Designing an antibody Fv against bacterial D-ribose pyranase

A protein surface that mixes hydrophobic side chains with charged and polar ones poses a double problem. A binder gains by shielding the hydrophobic groups from water, but it pays for any polar group that it buries without offering a partner. The site on bacterial D-ribose pyranase was such a surface, made of strands, loops and part of a helix. All structures and binding effects described here were computed predictions, and none was measured.

Target sequence: MKKDGILNTNLISEVAAIGHTQYLVIGDAGLPIPKGVNVLDISLTKGVPGFMQVLEAVNEELVSEAYILAEEIKEGNRELETQVHELLKEQPVTYVPHEEFKKLTEEAQVIVRTGETSSFANIILVAGVNF

Starting design: VH: EVQLVQSGAEVKKPGSSVKVSCKASGYTFSKLSISWVRQAPGQGLEWMGEIDPEDDTTYYAQKFQGRVTITADESTSTAYMELSSLRSEDTAVYYCARRSKLSSAALGYWGQGTLVTVSS VL: NFMLTQPHSVSESPGKTVTISCTRSSGSVILHGIQWYQQRPGSAPTTVIYRNTQRPSGVPDRFSGSIDSSSNSASLTISGLKTEDEADYYCQSYDNKLKVIVFGGGTKLTVL

The two are predicted to dock like this:
């Protein structure tokens, strides 16, 4: 059976507030958070919630038109990269070095921190137009 | 198929106003913003402003603030651009263009253009 | 507000490759994206590249887009130049703070 959408009220509020061309970041437990950027930490325990659980839930509620991953995911977390690609396959992806990825998160509308412990489990979603 | 069809060419005197229409078809008119872009002879593209037809929110380039008014009529699927206090340097081709569904930052479909000539 | 800077003109022979640059003065081209339009004389612009590298359906694959993050620039590359490619080319990006669209000054491509 298909589960309901996002239940976390703070996460629903952040997704609803995202305008087109704005950025939502979903990050693993280790992603550094830039000073002054809005952070929603939904981590509970090690590995909970998982990155893909959060991405799937957000993808059901947010219209996105593109996404950005760190290049290092290709070697450091190939299985997760594959899962992301299967979920978002119609959207263009841009790969950047992880150091550049971290700089780009400075422009995020919100960074959602998960409990994910695997490497390079981070994504920037570019909000699109609901059509 | 998406089409944007503009009203015909106009000749105007300085100090008057012009209102150009842009009739949209092939999509749900209220769903995507319409921009207006002009091009003087031999010059580049110059964005003037846009309207979101869903709620009539408008944004204008600073250069045109106070002289341009952009409106939409959902019942006819038509956007309008009115430029007041015309000067000879307002002689240009005026385009309407719709935001892209694939990339919301882009203009995906363009009207054929409307030549507005301002002469004494 | 930001600016987009393009060369005024470029020229190259048929069959060769040309590259047109577009530099964004602030805000990353990776996040904001650069669109490219072709405009032939007397015609409305048409999109040849969107979001830096994406080619719309019907645009020949000899048109390609790329980015250089170190210079915060995008480039349009046209390989196998044809005389029909002679046109004006505009880059465009969006200012999501001010909700405005910005065009570059345009580049006249001459195919000699």
């Amino acid at each position: 059976m298909k589960k309901d959408g996002i239940l976390n009220t703070n996460l629903i509020s952040e997704v609803a507030a995202i305008g087109h061309t704005q950025y939502l970041v979903i990050g693993d437990a280790g992603l550094p958070i830039p000073k002054g950027v809005n952070v929603l930490d939904i981590s509970l325990t090690k590995g909970v919630p998982g990155f893909m659980q959060v991405l799937e839930a957000v993808n059901e509620e947010l219209v996105s038109e593109a996404y950005i991953l760190a290049e290092e995911i290709k070697e450091g977390n190939r299985e997760l990269e594959t899962q992301v690609h299967e979920l978002l396959k119609e959207q263009p992806v841009t790969y950047v070095p992880h150091e550049e990825f971290k700089k780009l998160t400075e422009e995020a509308q919100v960074i959602v921190r998960t409990g994910e412990t695997s490497s390079f489990a981070n994504i920037i979603l570019v909000a699109g137009v609901n059509f | 198929e998406v089409q944007l069809v503009q009203s015909g060419a106009e000749v105007k005197k300085p100090g008057s106003s012009v209102k150009v229409s842009c009739k949209a078809s092939g999509y749900t008119f209220s769903k995507l913003s319409i921009s207006w872009v002009r091009q003087a002879p031999g010059q580049g593209l110059e964005w003037m402003g846009e309207i979101d037809p869903e709620d009539d929110t408008t944004y204008y380039a600073q250069k045109f603030q106070g002289r341009v008014t952009i409106t939409a009529d959902e019942s006819t699927s038509t956007a309008y651009m009115e430029l007041s206090s015309l000067r000879s340097e307002d002689t240009a081709v005026y385009y309407c263009a719709r935001r892209s569904k694939l990339s919301s930052a882009a203009l995906g479909y363009w009207g054929q253009g409307t030549l507005v000539t301002v002469s004494s | 507000n930001f600016m987009l800077t393009q060369p005024h003109s470029v020229s190259e022979s048929p069959g060769k490759t040309v590259t047109i640059s577009c530099t964004r003065s602030s805000g990353s081209v990776i996040l904001h994206g650069i669109q490219w339009y072709q405009q032939r004389p007397g015609s409305a612009p048409t999109t040849v590249i969107y979001r830096n590298t994406q080619r719309p359906s019907g645009v020949p694959d000899r048109f390609s887009g790329s980015i250089d993050s170190s210079s915060n620039s995008a480039s349009l590359t046209i390989s196998g130049l044809k005389t029909e490619d002679e046109a004006d080319y505009y880059c465009q990006s969006y200012d999501n703070k001010l909700k405005v669209i910005v065009f570059g000054g345009g580049t006249k491509l001459t195919v000699l």

Numbering is sequential along each chain and follows no antibody scheme. Binder residues are marked VH or VL, and numbered residues without a chain label belong to the target.

In the starting model, VH Leu32 and VH Lys101 lay against the target's Phe131, while VH Ser104 hydrogen-bonded to His20 and Glu65. VL Arg51 formed a salt bridge with that same glutamate. VL Ile30 and VL Leu31 covered a patch around Leu104, and VL His32 and VL Asn96 supplied hydrogen bonds around Tyr23. Each step was compared with the working design, the best one found up to that point.

The first step, VL Q54F, was predicted to be tolerated, with no appreciable change. In CDR-L2, the phenylalanine rested on the target's Pro92 as the glutamine had, while the salt bridge from VL Arg51 to Glu65 disappeared. The ring found no new partner, and the substitution was not kept.

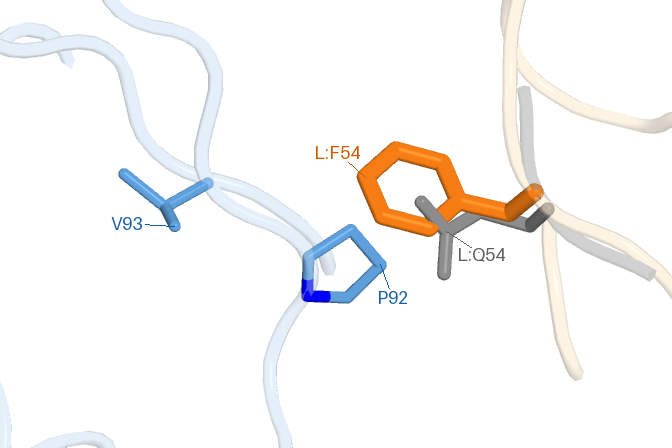
VL Q54F is shown with the old side chain in gray, the new one in orange, and target Pro92 and Val93 in blue. Each close-up shows one of several predicted models, with close polar atoms joined by dashes; a bond that most other predictions lack is treated as absent in the text.

The next step combined VH Y27F/K101I/S103N with VL Y94S and was predicted to be severely damaging. Previously, VH Lys101 had touched Phe131, VH Ser103 had grazed Glu65, and VL Tyr94 had lain against His20 and Thr21, while VH Tyr27 had no stable contact. The variant could not be placed reliably on the target, and no single substitution could be blamed.

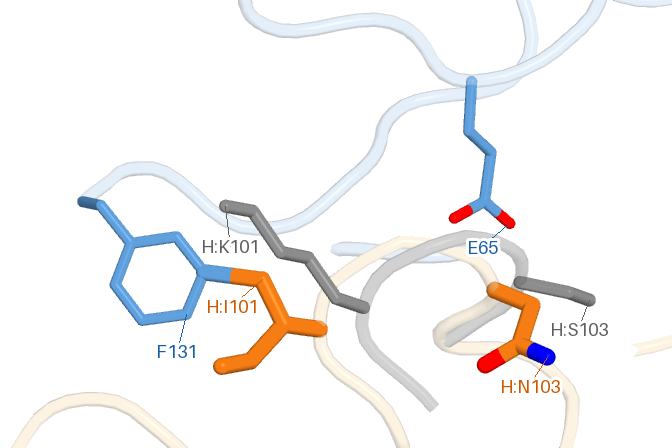
VH K101I/S103N is shown with target Glu65 and Phe131.

VL G33F was predicted to be advantageous and entered the working design. The glycine in CDR-L1 had made no lasting contact, whereas the phenylalanine reached Ala66 and Val126 on the target's strands. The ring probably filled vacant space over these nonpolar side chains. That apparently outweighed losing the hydrogen bond from VH Ser104 to His20 and the contact between VL Arg51 and Ala66.

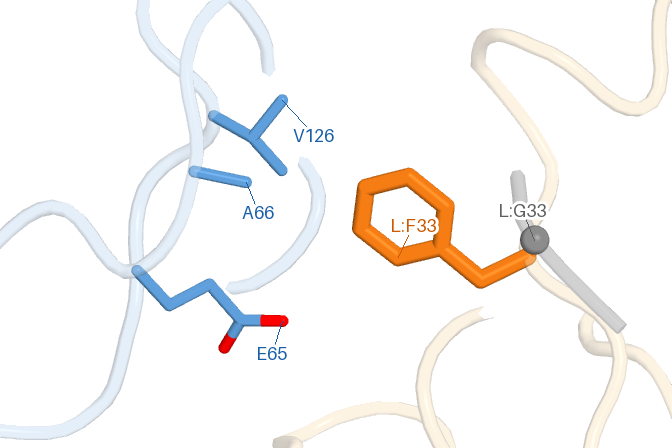
VL G33F is shown with target Glu65, Ala66 and Val126.

For VL L31D, the predicted effect was strongly damaging. The leucine had nestled against Tyr23, Leu104 and Glu107, with its backbone hydrogen-bonded to Tyr23. No dependable model of the new complex emerged, but aspartate would plausibly strip away hydrophobic cover and put a negative charge beside Glu107.

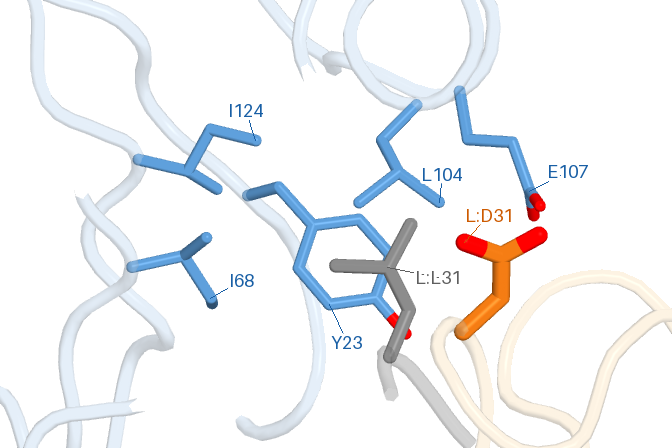
VL L31D is overlaid on the earlier design's pose, with target Tyr23, Leu104, Glu107 and Ile124.

At the same position, VL L31W was also predicted to be highly damaging, and its placement on the target was uncertain. Tryptophan is hydrophobic, so that property alone was evidently insufficient. Its broad, rigid rings may not have fitted where leucine sat between Tyr23 and Leu104.

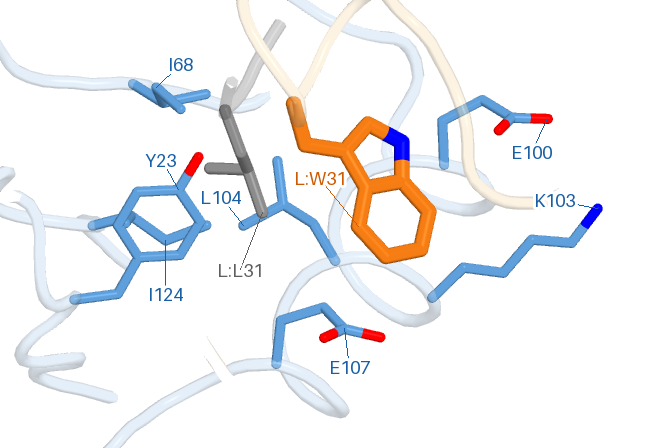
VL L31W is shown among target residues including Tyr23, Ile68, Leu104 and Glu107.

VL L31V was predicted to be damaging, though less severely. Valine still touched Tyr23 and Leu104 but lost the Glu107 contact and the backbone hydrogen bond. Elsewhere, VL His32 no longer lay against Glu107, VL Asn96 lost its bond to Tyr23, and VH Lys31 left Phe131. Together, these variants suggested a need for a nonpolar side chain of leucine's length and shape, and leucine stayed.

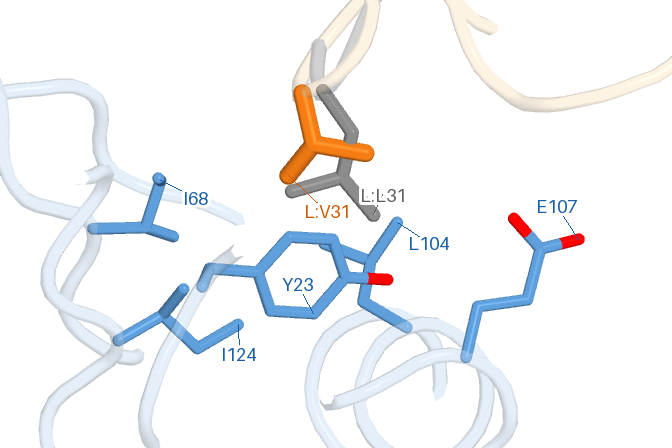
VL L31V is shown with target Tyr23, Ile68, Leu104, Glu107 and Ile124.

Combining VH S104G with VL S28K/L31H/R51K was predicted to be very damaging. The step altered VH Ser104 and VL Arg51, both partners of Glu65, along with VL Leu31 and the peripheral VL Ser28. The new contacts could not be established. Earlier steps made the loss of leucine a reasonable suspect, but this one did not isolate it.

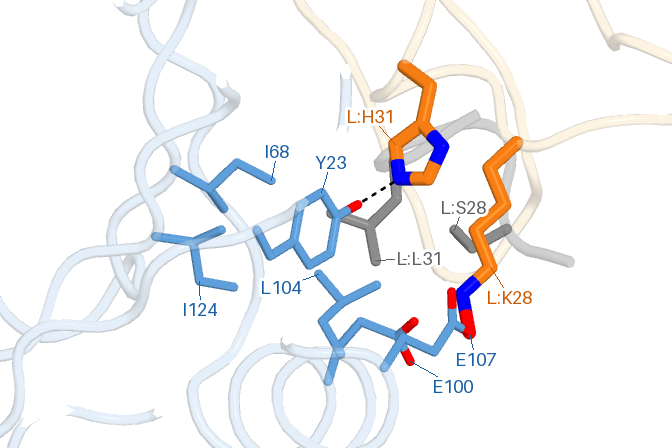
VL S28K/L31H is shown with target Tyr23, Glu100, Leu104 and Glu107.

On its own, VL R51Y had a strongly damaging predicted effect. Arginine had touched Pro92 and formed the salt bridge with Glu65, whereas tyrosine hydrogen-bonded to Glu65 and touched Ala66. VH Ser104 regained its bond to His20, but VL Asn96 lost its bond to Tyr23. A neutral hydroxyl may have been a poor replacement for a positive charge, although the salt bridge had vanished harmlessly in the first step, so charge was probably only part of the explanation.

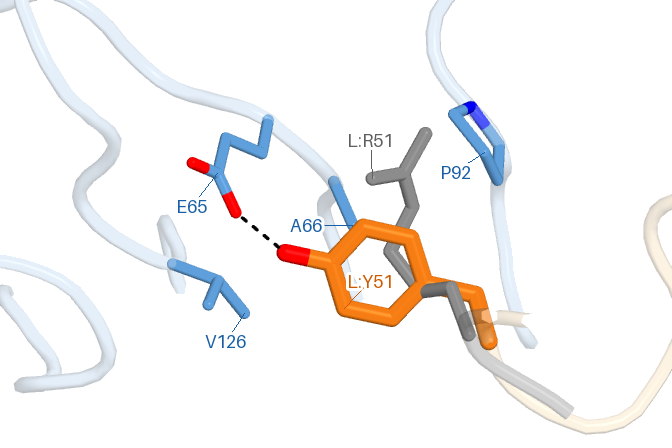
VL R51Y is shown with target Glu65, Ala66, Pro92 and Val126.

The pair VL H32I/N96G was predicted to be severely damaging. The histidine had hydrogen-bonded to Glu107, and the asparagine to Tyr23 and the backbone of Thr21. Neither replacement has a side chain capable of such bonds. That offered a likely explanation, but the variant gave no trustworthy bound structure, and the two effects could not be separated.

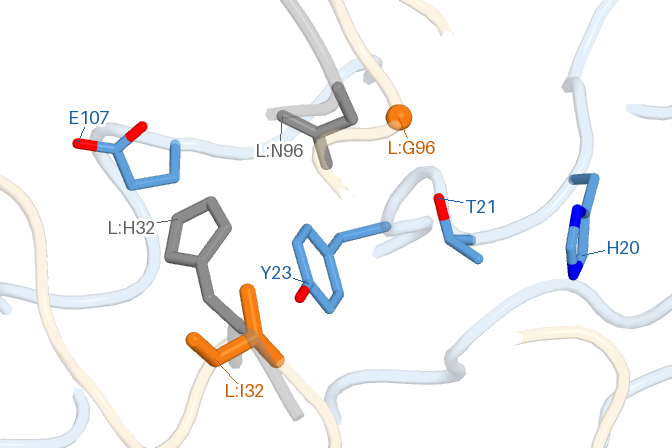
VL H32I/N96G is shown with target His20, Thr21, Tyr23 and Glu107.

VL Q54W was predicted to be damaging. The glutamine by now only brushed Pro92, and tryptophan made no persistent contact at all. With so little lost, and phenylalanine tolerated here earlier, the contacts did not explain the result.

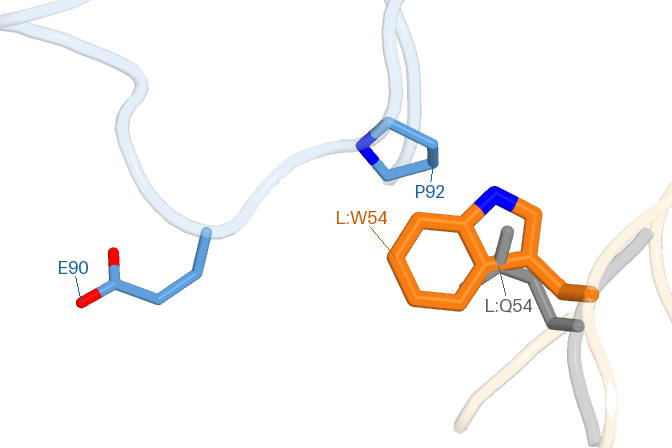
VL Q54W is shown with target Glu90 and Pro92.

VH S104G together with VL I101Y was predicted to be advantageous, and both were carried forward. Glycine gave up the serine's contact with His20 and its side-chain bond to Glu65, but kept the backbone bond to that glutamate. Other CDR-H3 residues took over, as VH Arg99 settled against His20 and VH Ser103 bonded to Glu65. A more flexible loop may have allowed this shift. VL position 101 had no regular target contact before or after, but an indirect contribution from the tyrosine could not be excluded.

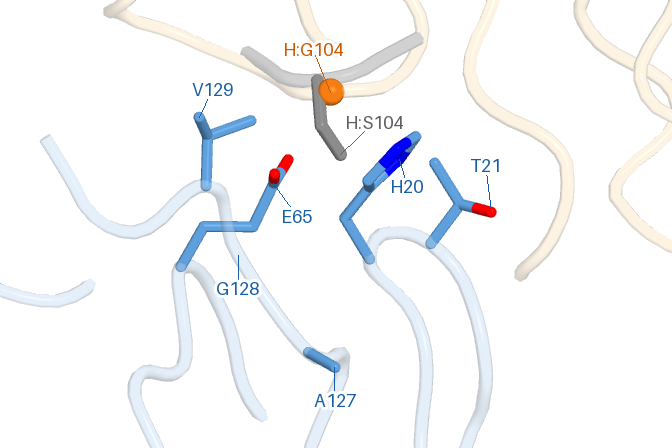
VH S104G is shown with target His20, Glu65, Gly128 and Val129.

The step joining VH G104A/A105S to VL T53I/Q54E was predicted to be advantageous and became the working design. VH Ala104 retained the backbone bond to Glu65 and added contacts with His20 and Gly128, while VL Asn96 gained a hydrogen bond to Thr21. VH Ser105 only skimmed Thr21, as alanine had, VL Glu54 came just within reach of Pro92, and VL position 53 remained out of steady contact. A snug fit for the new methyl group was a plausible cause, though the gain belonged to the whole set.

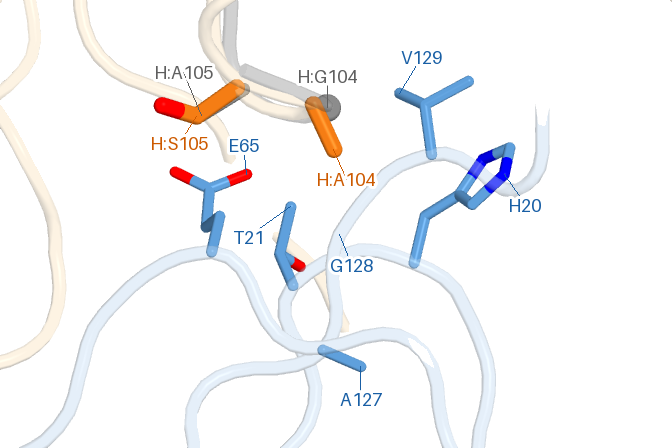
VH G104A/A105S is shown with target His20, Thr21, Glu65 and Gly128.

For VH K101W/S103H/A104T with VL H32Y, the predicted effect was highly damaging. VH Trp101 stayed on Phe131, and VL Tyr32 preserved the bond to Glu107. VH Thr104 traded Gly128 for Val129 and added a side-chain bond to Glu65, while VH His103 lost the serine's bond to it. Elsewhere, VH Leu102 reached Phe131, VL Lys97 formed a salt bridge with Glu107, and VL Arg51 left Pro92. These exchanges did not readily explain so large a decline, although bulkier residues may have crowded the loop near Glu65.

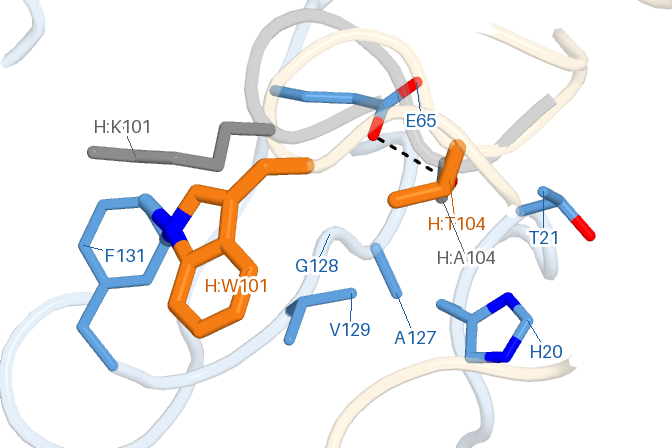
VH K101W/A104T is shown with target His20, Glu65, Val129 and Phe131.

VH S105N was predicted to be tolerated, leaving the design about level. Like serine, asparagine made only glancing contact with Thr21, and it also brushed Glu65, while VL Asn96 lost a hydrogen bond to Thr21. The position seemed to contribute little directly, and the working design kept serine.

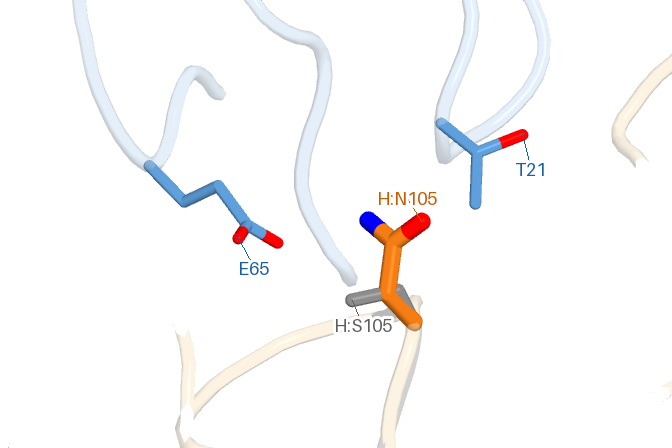
VH S105N is shown with target Thr21 and Glu65.

Together, VH R99E/K101N/L102I and VL Y94L were predicted to be damaging. Where arginine had leaned on His20, VH Glu99 hydrogen-bonded to it and touched Val129. VH Asn101 and VL Leu94 maintained the contacts with Phe131 and Thr21, respectively, and VH Ile102 newly grazed Glu65. VH Tyr27 reached Phe131, but VH Ala104 lost Gly128. With most partners preserved, the contacts pointed to no clear cause.

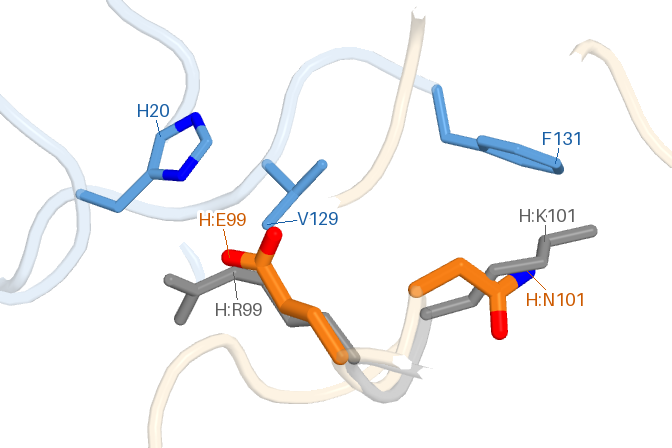
VH R99E/K101N is shown with target His20, Val129 and Phe131.

VH R99Q/S103R was predicted to be strongly damaging. The glutamine scarcely reached His20, the new arginine lost the serine's hydrogen bond to Glu65, and VH Ala104 parted from Gly128. A new bond from VL Arg51 to the Glu65 backbone and a contact between VL Tyr94 and His20 did not compensate. A positive charge near a glutamate needs suitable geometry to help, and arginine may have been too long for this position.

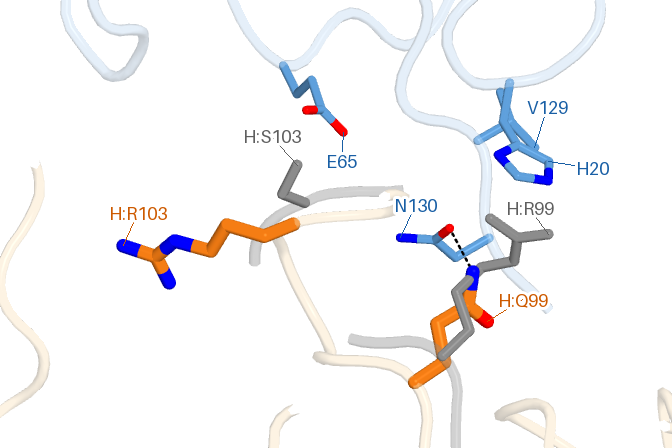
VH R99Q/S103R is shown with target His20, Glu65, Val129 and Asn130.

The best design overall came from the twelfth step and carried VH S104A/A105S and VL G33F/T53I/Q54E/I101Y. Relative to the start, these substitutions together were predicted to be highly advantageous, and the interface was modelled with confidence.

Final design: VH: EVQLVQSGAEVKKPGSSVKVSCKASGYTFSKLSISWVRQAPGQGLEWMGEIDPEDDTTYYAQKFQGRVTITADESTSTAYMELSSLRSEDTAVYYCARRSKLSASALGYWGQGTLVTVSS VL: NFMLTQPHSVSESPGKTVTISCTRSSGSVILHFIQWYQQRPGSAPTTVIYRNIERPSGVPDRFSGSIDSSSNSASLTISGLKTEDEADYYCQSYDNKLKVYVFGGGTKLTVL

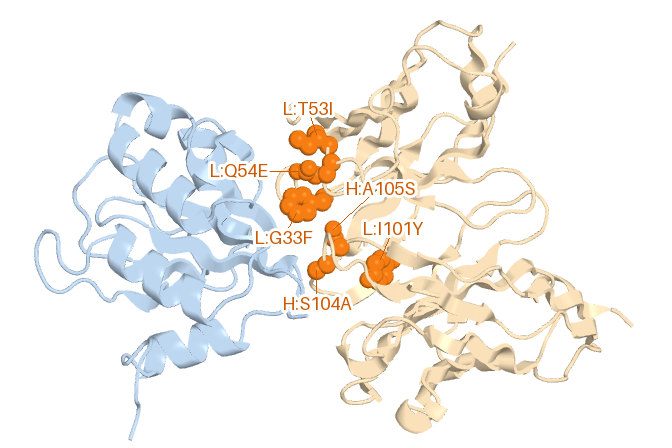
The whole final complex is shown with the target in pale blue, the binder in pale orange, and side chains that differ from the start as orange spheres.

On this target, the predictions favored well-fitted hydrophobic side chains in CDR-L1. The clearest evidence supported VL Phe33 over Ala66 and Val126, and VL Leu31 against Tyr23 and Leu104. Around them, the favored design gave polar groups a partner, with VL Arg51 and VH Ser103 at Glu65, VL His32 at Glu107, and VL Asn96 at Thr21 and Tyr23. It also placed a small residue at VH position 104, with its backbone bonded to Glu65, and VH Arg99 against His20. Apart from VL Arg51, these polar and CDR-H3 preferences rested on combined substitutions and were less certain. VL Ile30 near Leu104 and VH Lys31, VH Leu32 and VH Lys101 around Phe131 extended the modelled interface but were never tested alone.

The predictions argued against a charged, bulkier or shorter residue at VL position 31, tyrosine at VL position 51 and tryptophan at VL position 54. More tentatively, they argued against removing the hydrogen-bonding side chains at VL positions 32 and 96, or adding bulk at VH positions 103 and 104 beside the target's Glu65.